# Side-chain changes in a minibinder against MraZ

The target was the transcriptional regulator MraZ from the Terrabacteria group.

Target sequence: MFLGTYRHAVDAKGRLAIPARLRERLPEGSVISKGAEGCLRIYPPEEWTREQGEQRLTSLSPAEARRLARMMFGAARECEFDAQGRIVLSADHRSYAGISSTAWVVGVNNVIEIWNDEDWRRIGEATPEEYTRVQDQVAERRRSIDR

Starting minibinder sequence: SEIERKLEEVIDALEIAINNFKENIKTKSGKTRKNYEFFLKVAQKALEYAKNGELEKVKELLEKYRERARRVSPLIAAFVDFILGLGA

Predicted structure:
């Protein structure tokens, strides 16, 4: 379980401290890759494996499966922490997430997300209408699955 | 043909893996870096076989190292399993 929201500097080499409360729950072999909406995600090994297994079981066409694999596998990096509890964000990851000198490190239950300032601020701007629309979509999908 | 289609997909996936392993090597040290260096060589050899049309040799090579990949890295293991699935 990852909880908490932290703001840290990113140094010139792309190093970002992961708070000890989050880092202590990340086993060796954890993976960082691109996430939805322009964030980065750090997955524990078991969660990474589960995520990949679920993709293989989806109804995606072969072309869609290859595109998703290229996105997720191509950008995936194994996490390695230095003595100061920092990971290196690759140049590709920093470009994707729009990260330069600061990042938000956010525990989101089973994963850690890393966001730039502007995008993190925007996440808090969901309107009541947008929230209702998402809830209606979830309810509709559940009705389809249960049939 | 189906074999030619499989080879194209395997080649694409191996090139993704090779690039990924190279990028991981840039930021890793010690045992982790050595594991990626080892599997980079494995992937490069598999790519050579695939470009020569030798799909069975690709499968044999990756299967040989499948268990080692699982012991050393979930990410490397995921690449190995994915490529084996494409060649099946």

All structures and binding effects described here were predicted by computation, and none was measured experimentally.

## 1. S29→D, F79→Y and F82→L

The first mutant combined S29→D, F79→Y and F82→L and ranked worse than the starting design, which remained the incumbent. Binder loop residue S29 had hydrogen-bonded to target E80, while in helix 4, F79 had rested against target F73, and F82 against target A69 and F73. The mutant could not be placed reliably on MraZ. An aspartate might have repelled the target glutamate, and leucine offered less nonpolar surface, but the effects of the three changes were inseparable.

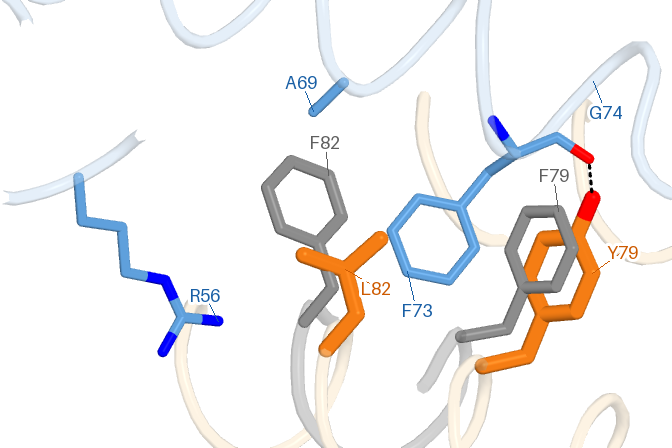
Binder changes F82→L and F79→Y, with old side chains in gray, new ones in orange, and target R56, A69, F73 and G74 in blue. Each close-up shows one of several predicted models, with close polar atoms joined by dashes; the text follows the consensus of the predictions, so the two can differ.

## 2. N20→E

N20→E, in binder helix 1, ranked worse than the incumbent. The asparagine had formed hydrogen bonds to the backbone of target F73 and A76, and the glutamate mutant gave no dependable binding geometry. An amide can donate hydrogen bonds to backbone carbonyls whereas a carboxylate cannot, which plausibly accounted for the decline.

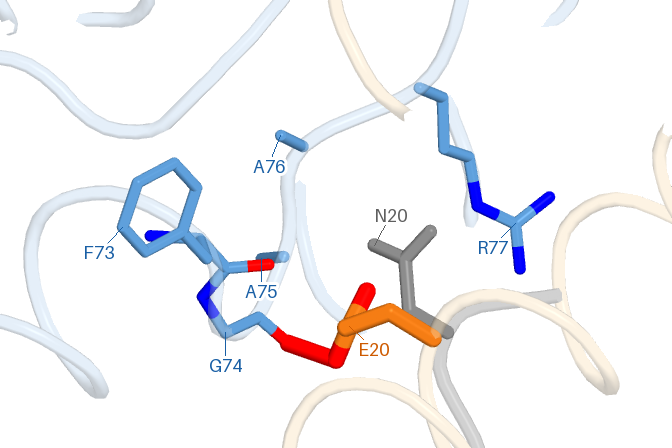
Binder change N20→E beside target F73, G74, A75, A76 and R77.

## 3. L75→I

With L75→I in binder helix 4, the ranking was essentially unchanged, and the incumbent stayed. Leucine had lain against target W48, A76 and R77. Isoleucine retained A76 and R77 but exchanged W48 for target V31 and E78. Elsewhere, binder N20 gained a hydrogen bond to the backbone of target G74, and binder P74 lost contact with target P45. The site appeared to accept a differently branched hydrophobic residue.

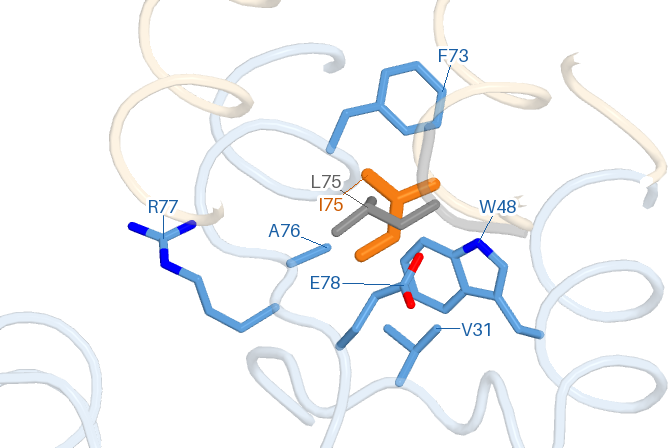
Binder change L75→I among target V31, W48, F73, A76, R77 and E78.

## 4. N24→Y

The helix 1 mutant N24→Y ranked worse. Binder N24 had leaned on target R77 and hydrogen-bonded to the backbone of target E78. With tyrosine, the arrangement of the complex was uncertain. The large ring probably could not reproduce a bond made by a short amide so close to the target main chain.

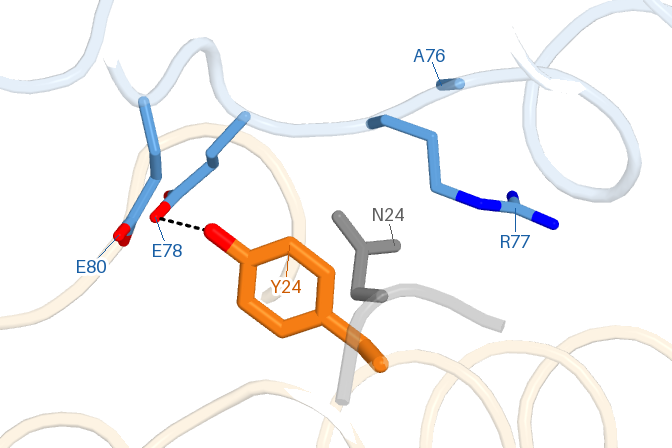
Binder change N24→Y with target A76, R77, E78 and E80.

## 5. I16→W, T27→V and L75→V

Together, I16→W, T27→V and L75→V ranked far worse. In binder helix 1, I16 had packed against target R70 and T27 had only grazed target E80, while binder L75 had occupied the patch around target W48. No trustworthy complex emerged for the mutant. Crowding by tryptophan and the shorter reach of valine at position 75 were both possible causes, though neither was tested alone.

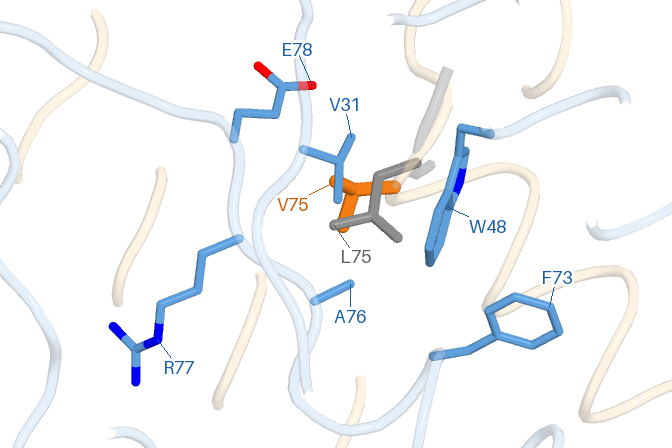
Binder change L75→V with target V31, W48, F73, A76, R77 and E78.

## 6. L75→F

L75→F ranked about level with the incumbent and was not retained. The ring kept leucine's contacts with target W48 and A76, gaining target V31 and giving up R77. The salt bridge from binder E9 to target R66 disappeared, as did the contact between binder A78 and target F73. A larger hydrophobic group thus seemed to fit without net benefit.

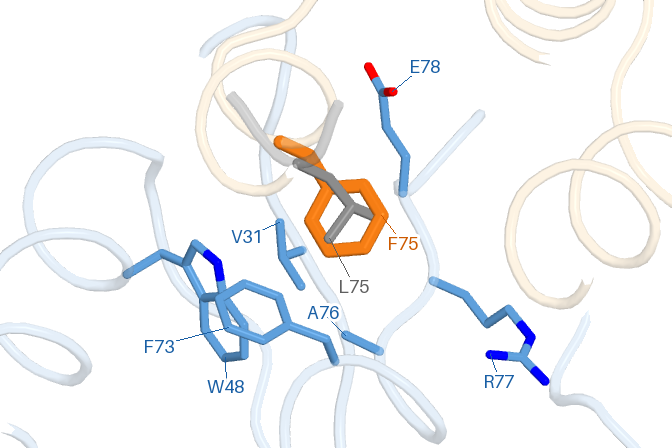
Binder change L75→F among target V31, W48, F73, A76, R77 and E78.

## 7. F79→K

A worse ranking followed F79→K in binder helix 4. The phenylalanine had met the ring of target F73, and the lysine mutant could not be positioned with confidence. A flexible, charged chain was presumably a poor substitute for a flat ring here, since partly burying a charge carries a desolvation cost.

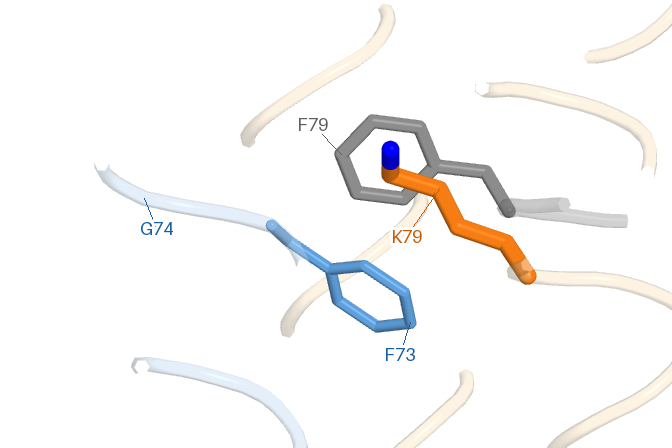
Binder change F79→K next to target F73 and G74.

## 8. D81→E

D81→E, also in binder helix 4, made no appreciable difference to the ranking and was set aside. The aspartate had only brushed target R56, and the glutamate found no lasting partner. This position apparently lay too far toward the rim for an extra methylene group to matter.

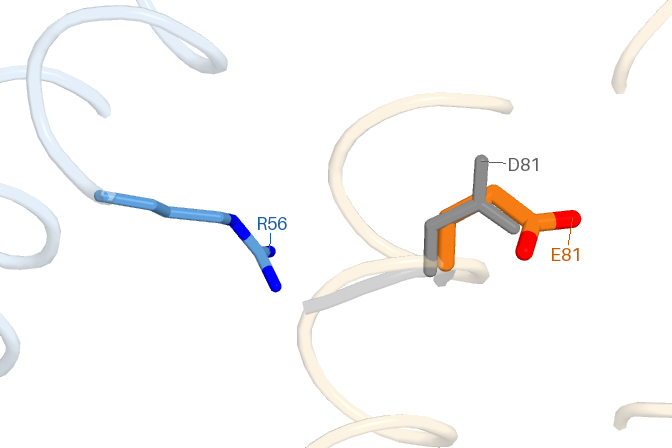
Binder change D81→E with target R56.

## 9. T27→S

The T27→S mutant ranked about the same, leaving the starting design as the incumbent. At this position at the end of binder helix 1, threonine and serine both made only glancing contact with target E80, so the methyl group seemed dispensable. The salt bridge between binder E9 and target R66 was again lost without evident cost.

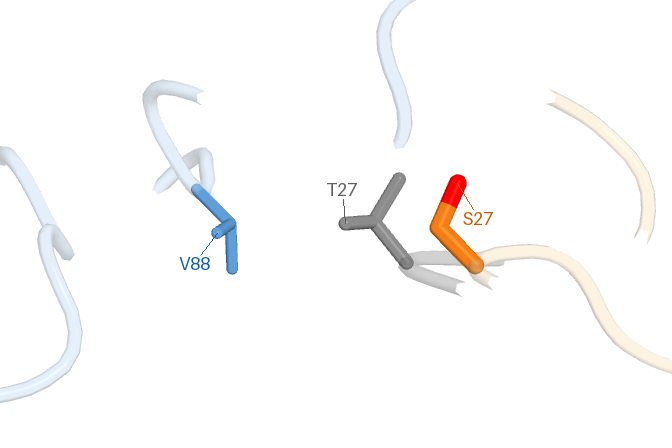
Binder change T27→S with target V88.

## 10. E9→K

E9→K, in binder helix 1, ranked far better and became the incumbent. The glutamate had lain against target R66 and formed a salt bridge with it. Lysine instead hydrogen-bonded to the backbone of target L60 and ran along target S61, P62 and A65. Binder E8 also came into contact with target P62, and binder F82 reached target L57 and L68.

Lysine's long aliphatic stem and terminal donor probably suited this junction of loop and helix, where a target backbone carbonyl was available. That anchorage and the wider packing around binder F82 appeared to outweigh the lost ion pair.

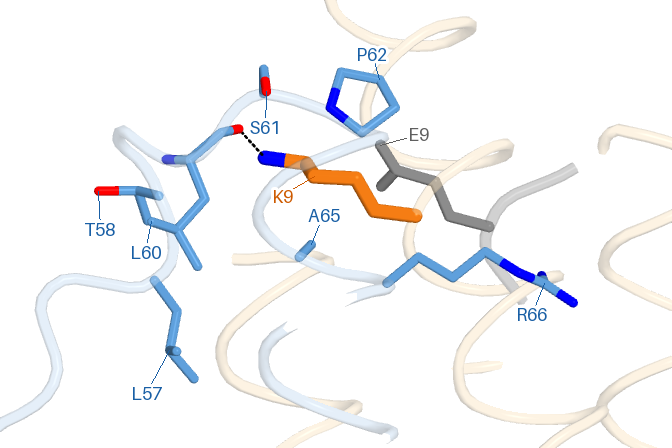
Binder change E9→K with target L57, T58, L60, S61, P62, A65 and R66.

## 11. V10→I, K28→L and P74→A

Added to the K9 incumbent, V10→I, K28→L and P74→A ranked better, and all three were carried forward. Position 10 in binder helix 1 had no persistent target contact before or after. In the binder loop, K28 had touched target E78 and E80 and hydrogen-bonded to the E78 backbone, whereas leucine simply rested on E80. In helix 4, alanine kept the proline's contact with target P45 but not that with target G29. These contacts did not explain the gain, and no single change could be credited.

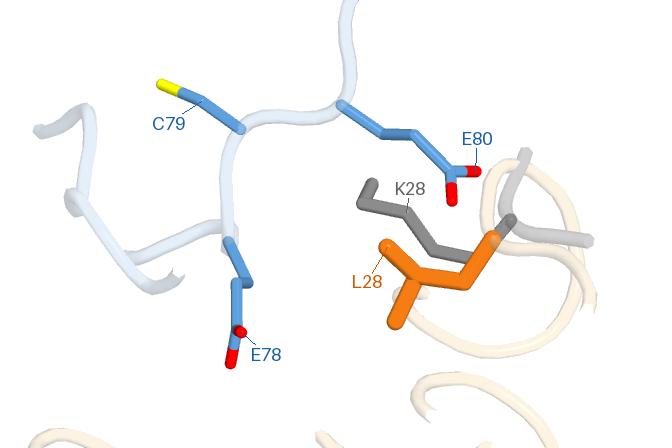
Binder change K28→L beside target E78, C79 and E80.

## 12. L28→R

The loop change L28→R ranked far worse than the new incumbent. Arginine preserved the packing against target E80, added a salt bridge to it, and hydrogen-bonded to the backbone of target C79. Binder I16 also gained contact with target F73. However, binder S29 lost its backbone and side-chain hydrogen bonds to target E80, and binder K9 drew away from target S61. Arginine may have competed with the neighbouring serine for the same glutamate, displacing a more useful interaction.

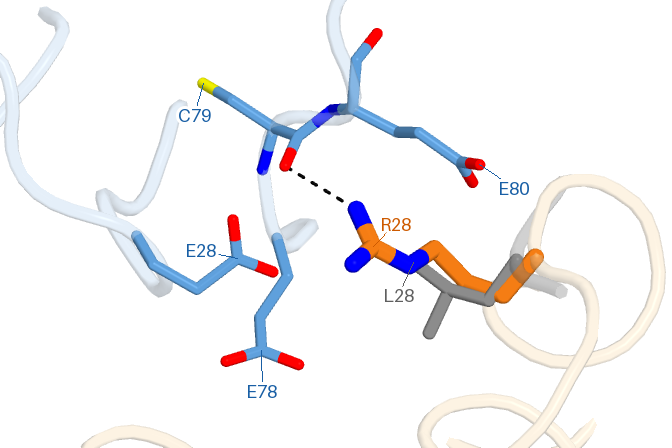
Binder change L28→R with target E28, E78, C79 and E80.

## 13. Y36→D, L75→V and G85→Y

The mutant carrying Y36→D, L75→V and G85→Y ranked far worse. In binder helix 2, Y36 had packed against and hydrogen-bonded to target E78, whereas aspartate made no stable contact. Valine at position 75 touched target V31 and A76 but no longer W48 or R77. At position 85 in helix 4, glycine had scarcely met target L57 and T58, while tyrosine bonded to the L57 backbone and lay against target L60.

Among other shifts, binder T27 gained a hydrogen bond to target R77, and binder N24 lost its bond to the target E78 backbone. Weaker engagement of target E78 and W48 may have outweighed the additions, although no change was isolated.

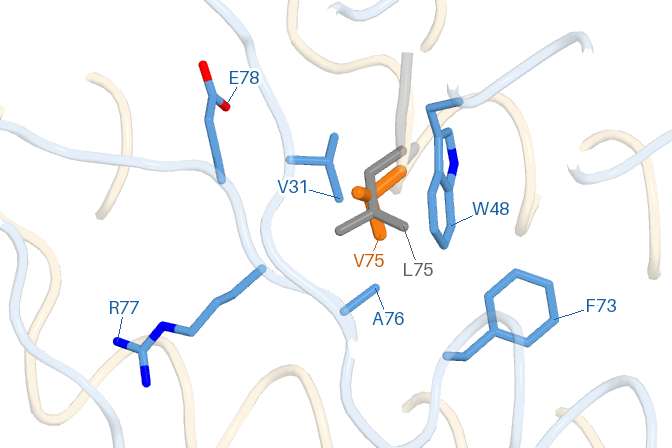
Binder change L75→V among target V31, W48, F73, A76, R77 and E78.

## 14. F79→H

F79→H ranked better, and this mutant took over as the incumbent. Like phenylalanine, histidine sat against target F73. The differences lay nearby in helix 4, where binder L75 now also reached target F73 and binder F82 reached target M72. The smaller ring may have let the helix settle more closely. Unlike the lysine tried earlier, histidine is flat and mostly uncharged, which could explain their opposite outcomes.

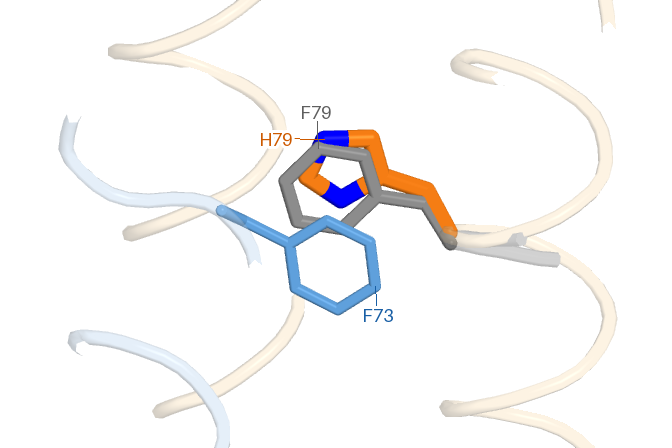
Binder change F79→H beside target F73.

## 15. E23→M, L28→H and L75→W

Combining E23→M, L28→H and L75→W gave a far worse ranking. In the incumbent, E23 of binder helix 1 had formed a salt bridge with target R77, which methionine hardly reached. Binder L28 had covered target E78 and E80, whereas histidine only skimmed E80. Tryptophan at position 75 retained target W48, F73 and A76 and added V31, but lost R77.

Binder N24 also lost target R77 and its bond to the target A76 backbone, and the backbone of binder S29 released target E80. A new hydrogen bond from binder R5 to the target L60 backbone evidently did not compensate. The pattern suggested a collective loosening around target R77 and E80.

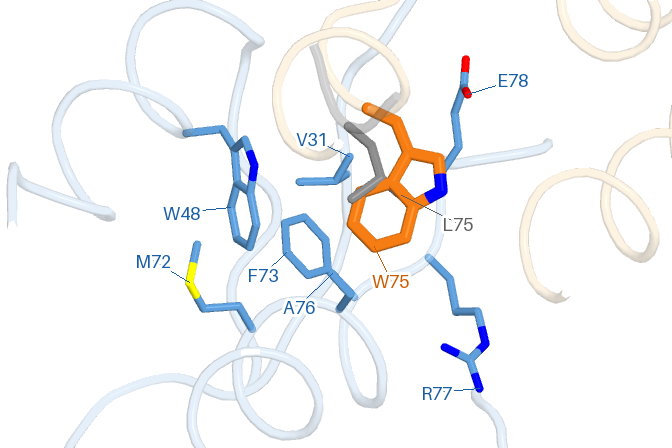
Binder change L75→W with target V31, W48, M72, F73, A76, R77 and E78.

## 16. K9→L, D12→A and N24→L

K9→L, D12→A and N24→L, all in binder helix 1, together ranked far worse. L9 still lay along target L60, S61 and P62 but could not make lysine's hydrogen bond. A12 touched target R66 without the aspartate's salt bridge, and L24 touched target R77 without the asparagine's bonds to the backbone of target A76 and E78.

Binder N20 also lost its bonds to target F73 and A76, and binder E8 left target P62, although binder T32 gained contact with target E78. Nonpolar contact apparently could not replace these polar interactions, but the share of each change remained unknown.

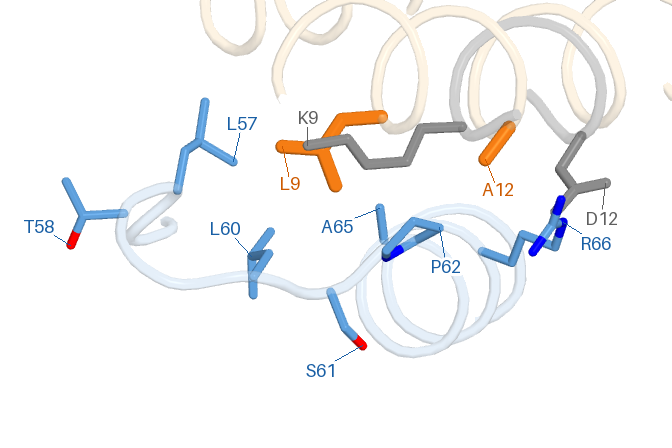
Binder changes K9→L and D12→A with target L57, T58, L60, S61, P62, A65 and R66.

## The final design and the preferences of MraZ

The best design overall was mutant 14, which carried E9→K, V10→I, K28→L, P74→A and F79→H. It ranked far better than the starting design, and its interface was predicted with confidence.

Final sequence: SEIERKLEKIIDALEIAINNFKENIKTLSGKTRKNYEFFLKVAQKALEYAKNGELEKVKELLEKYRERARRVSALIAAHVDFILGLGA

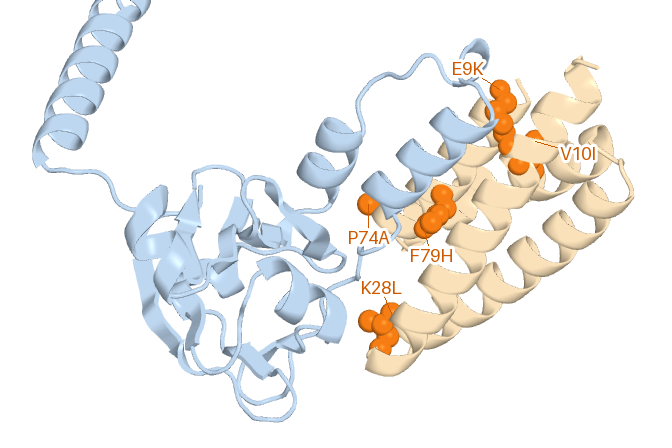
The whole final complex, with the target in pale blue, the binder in pale orange and the side chains that differ from the start as orange spheres.

Along binder helix 1, the predictions favored side chains able to donate hydrogen bonds to the target backbone: a long lysine at position 9 for target L60, and short amides at positions 20 and 24 for target F73, A76 and E78. In the final model, acidic binder residues D12 and E23 paired with target R66 and R77 respectively, and binder I16 packed against target A69 and R70. Hydroxyl groups served the target's acidic residues, with binder S29 bonding to E80, and binder Y36 and S73 to E78. None of these supporting positions was changed alone.

In binder helix 4, the predictions favored close packing around target F73. This involved a hydrophobic residue at position 75, where leucine, isoleucine and phenylalanine ranked alike, a compact ring at position 79, preferably histidine, and a broadly contacting phenylalanine at position 82.

The single changes to avoid in the binder, according to the predictions, were glutamate at position 20, tyrosine at 24, lysine at 79 and arginine in place of leucine at 28. Valine or tryptophan at 75, and nonpolar replacements at 9, 12, 23 and 24, were suspect only as parts of poorly ranked combinations. Overall, predicted binding appeared to benefit more from hydrogen bonds to the target backbone and snug packing than from an added salt bridge that disturbed its neighbours.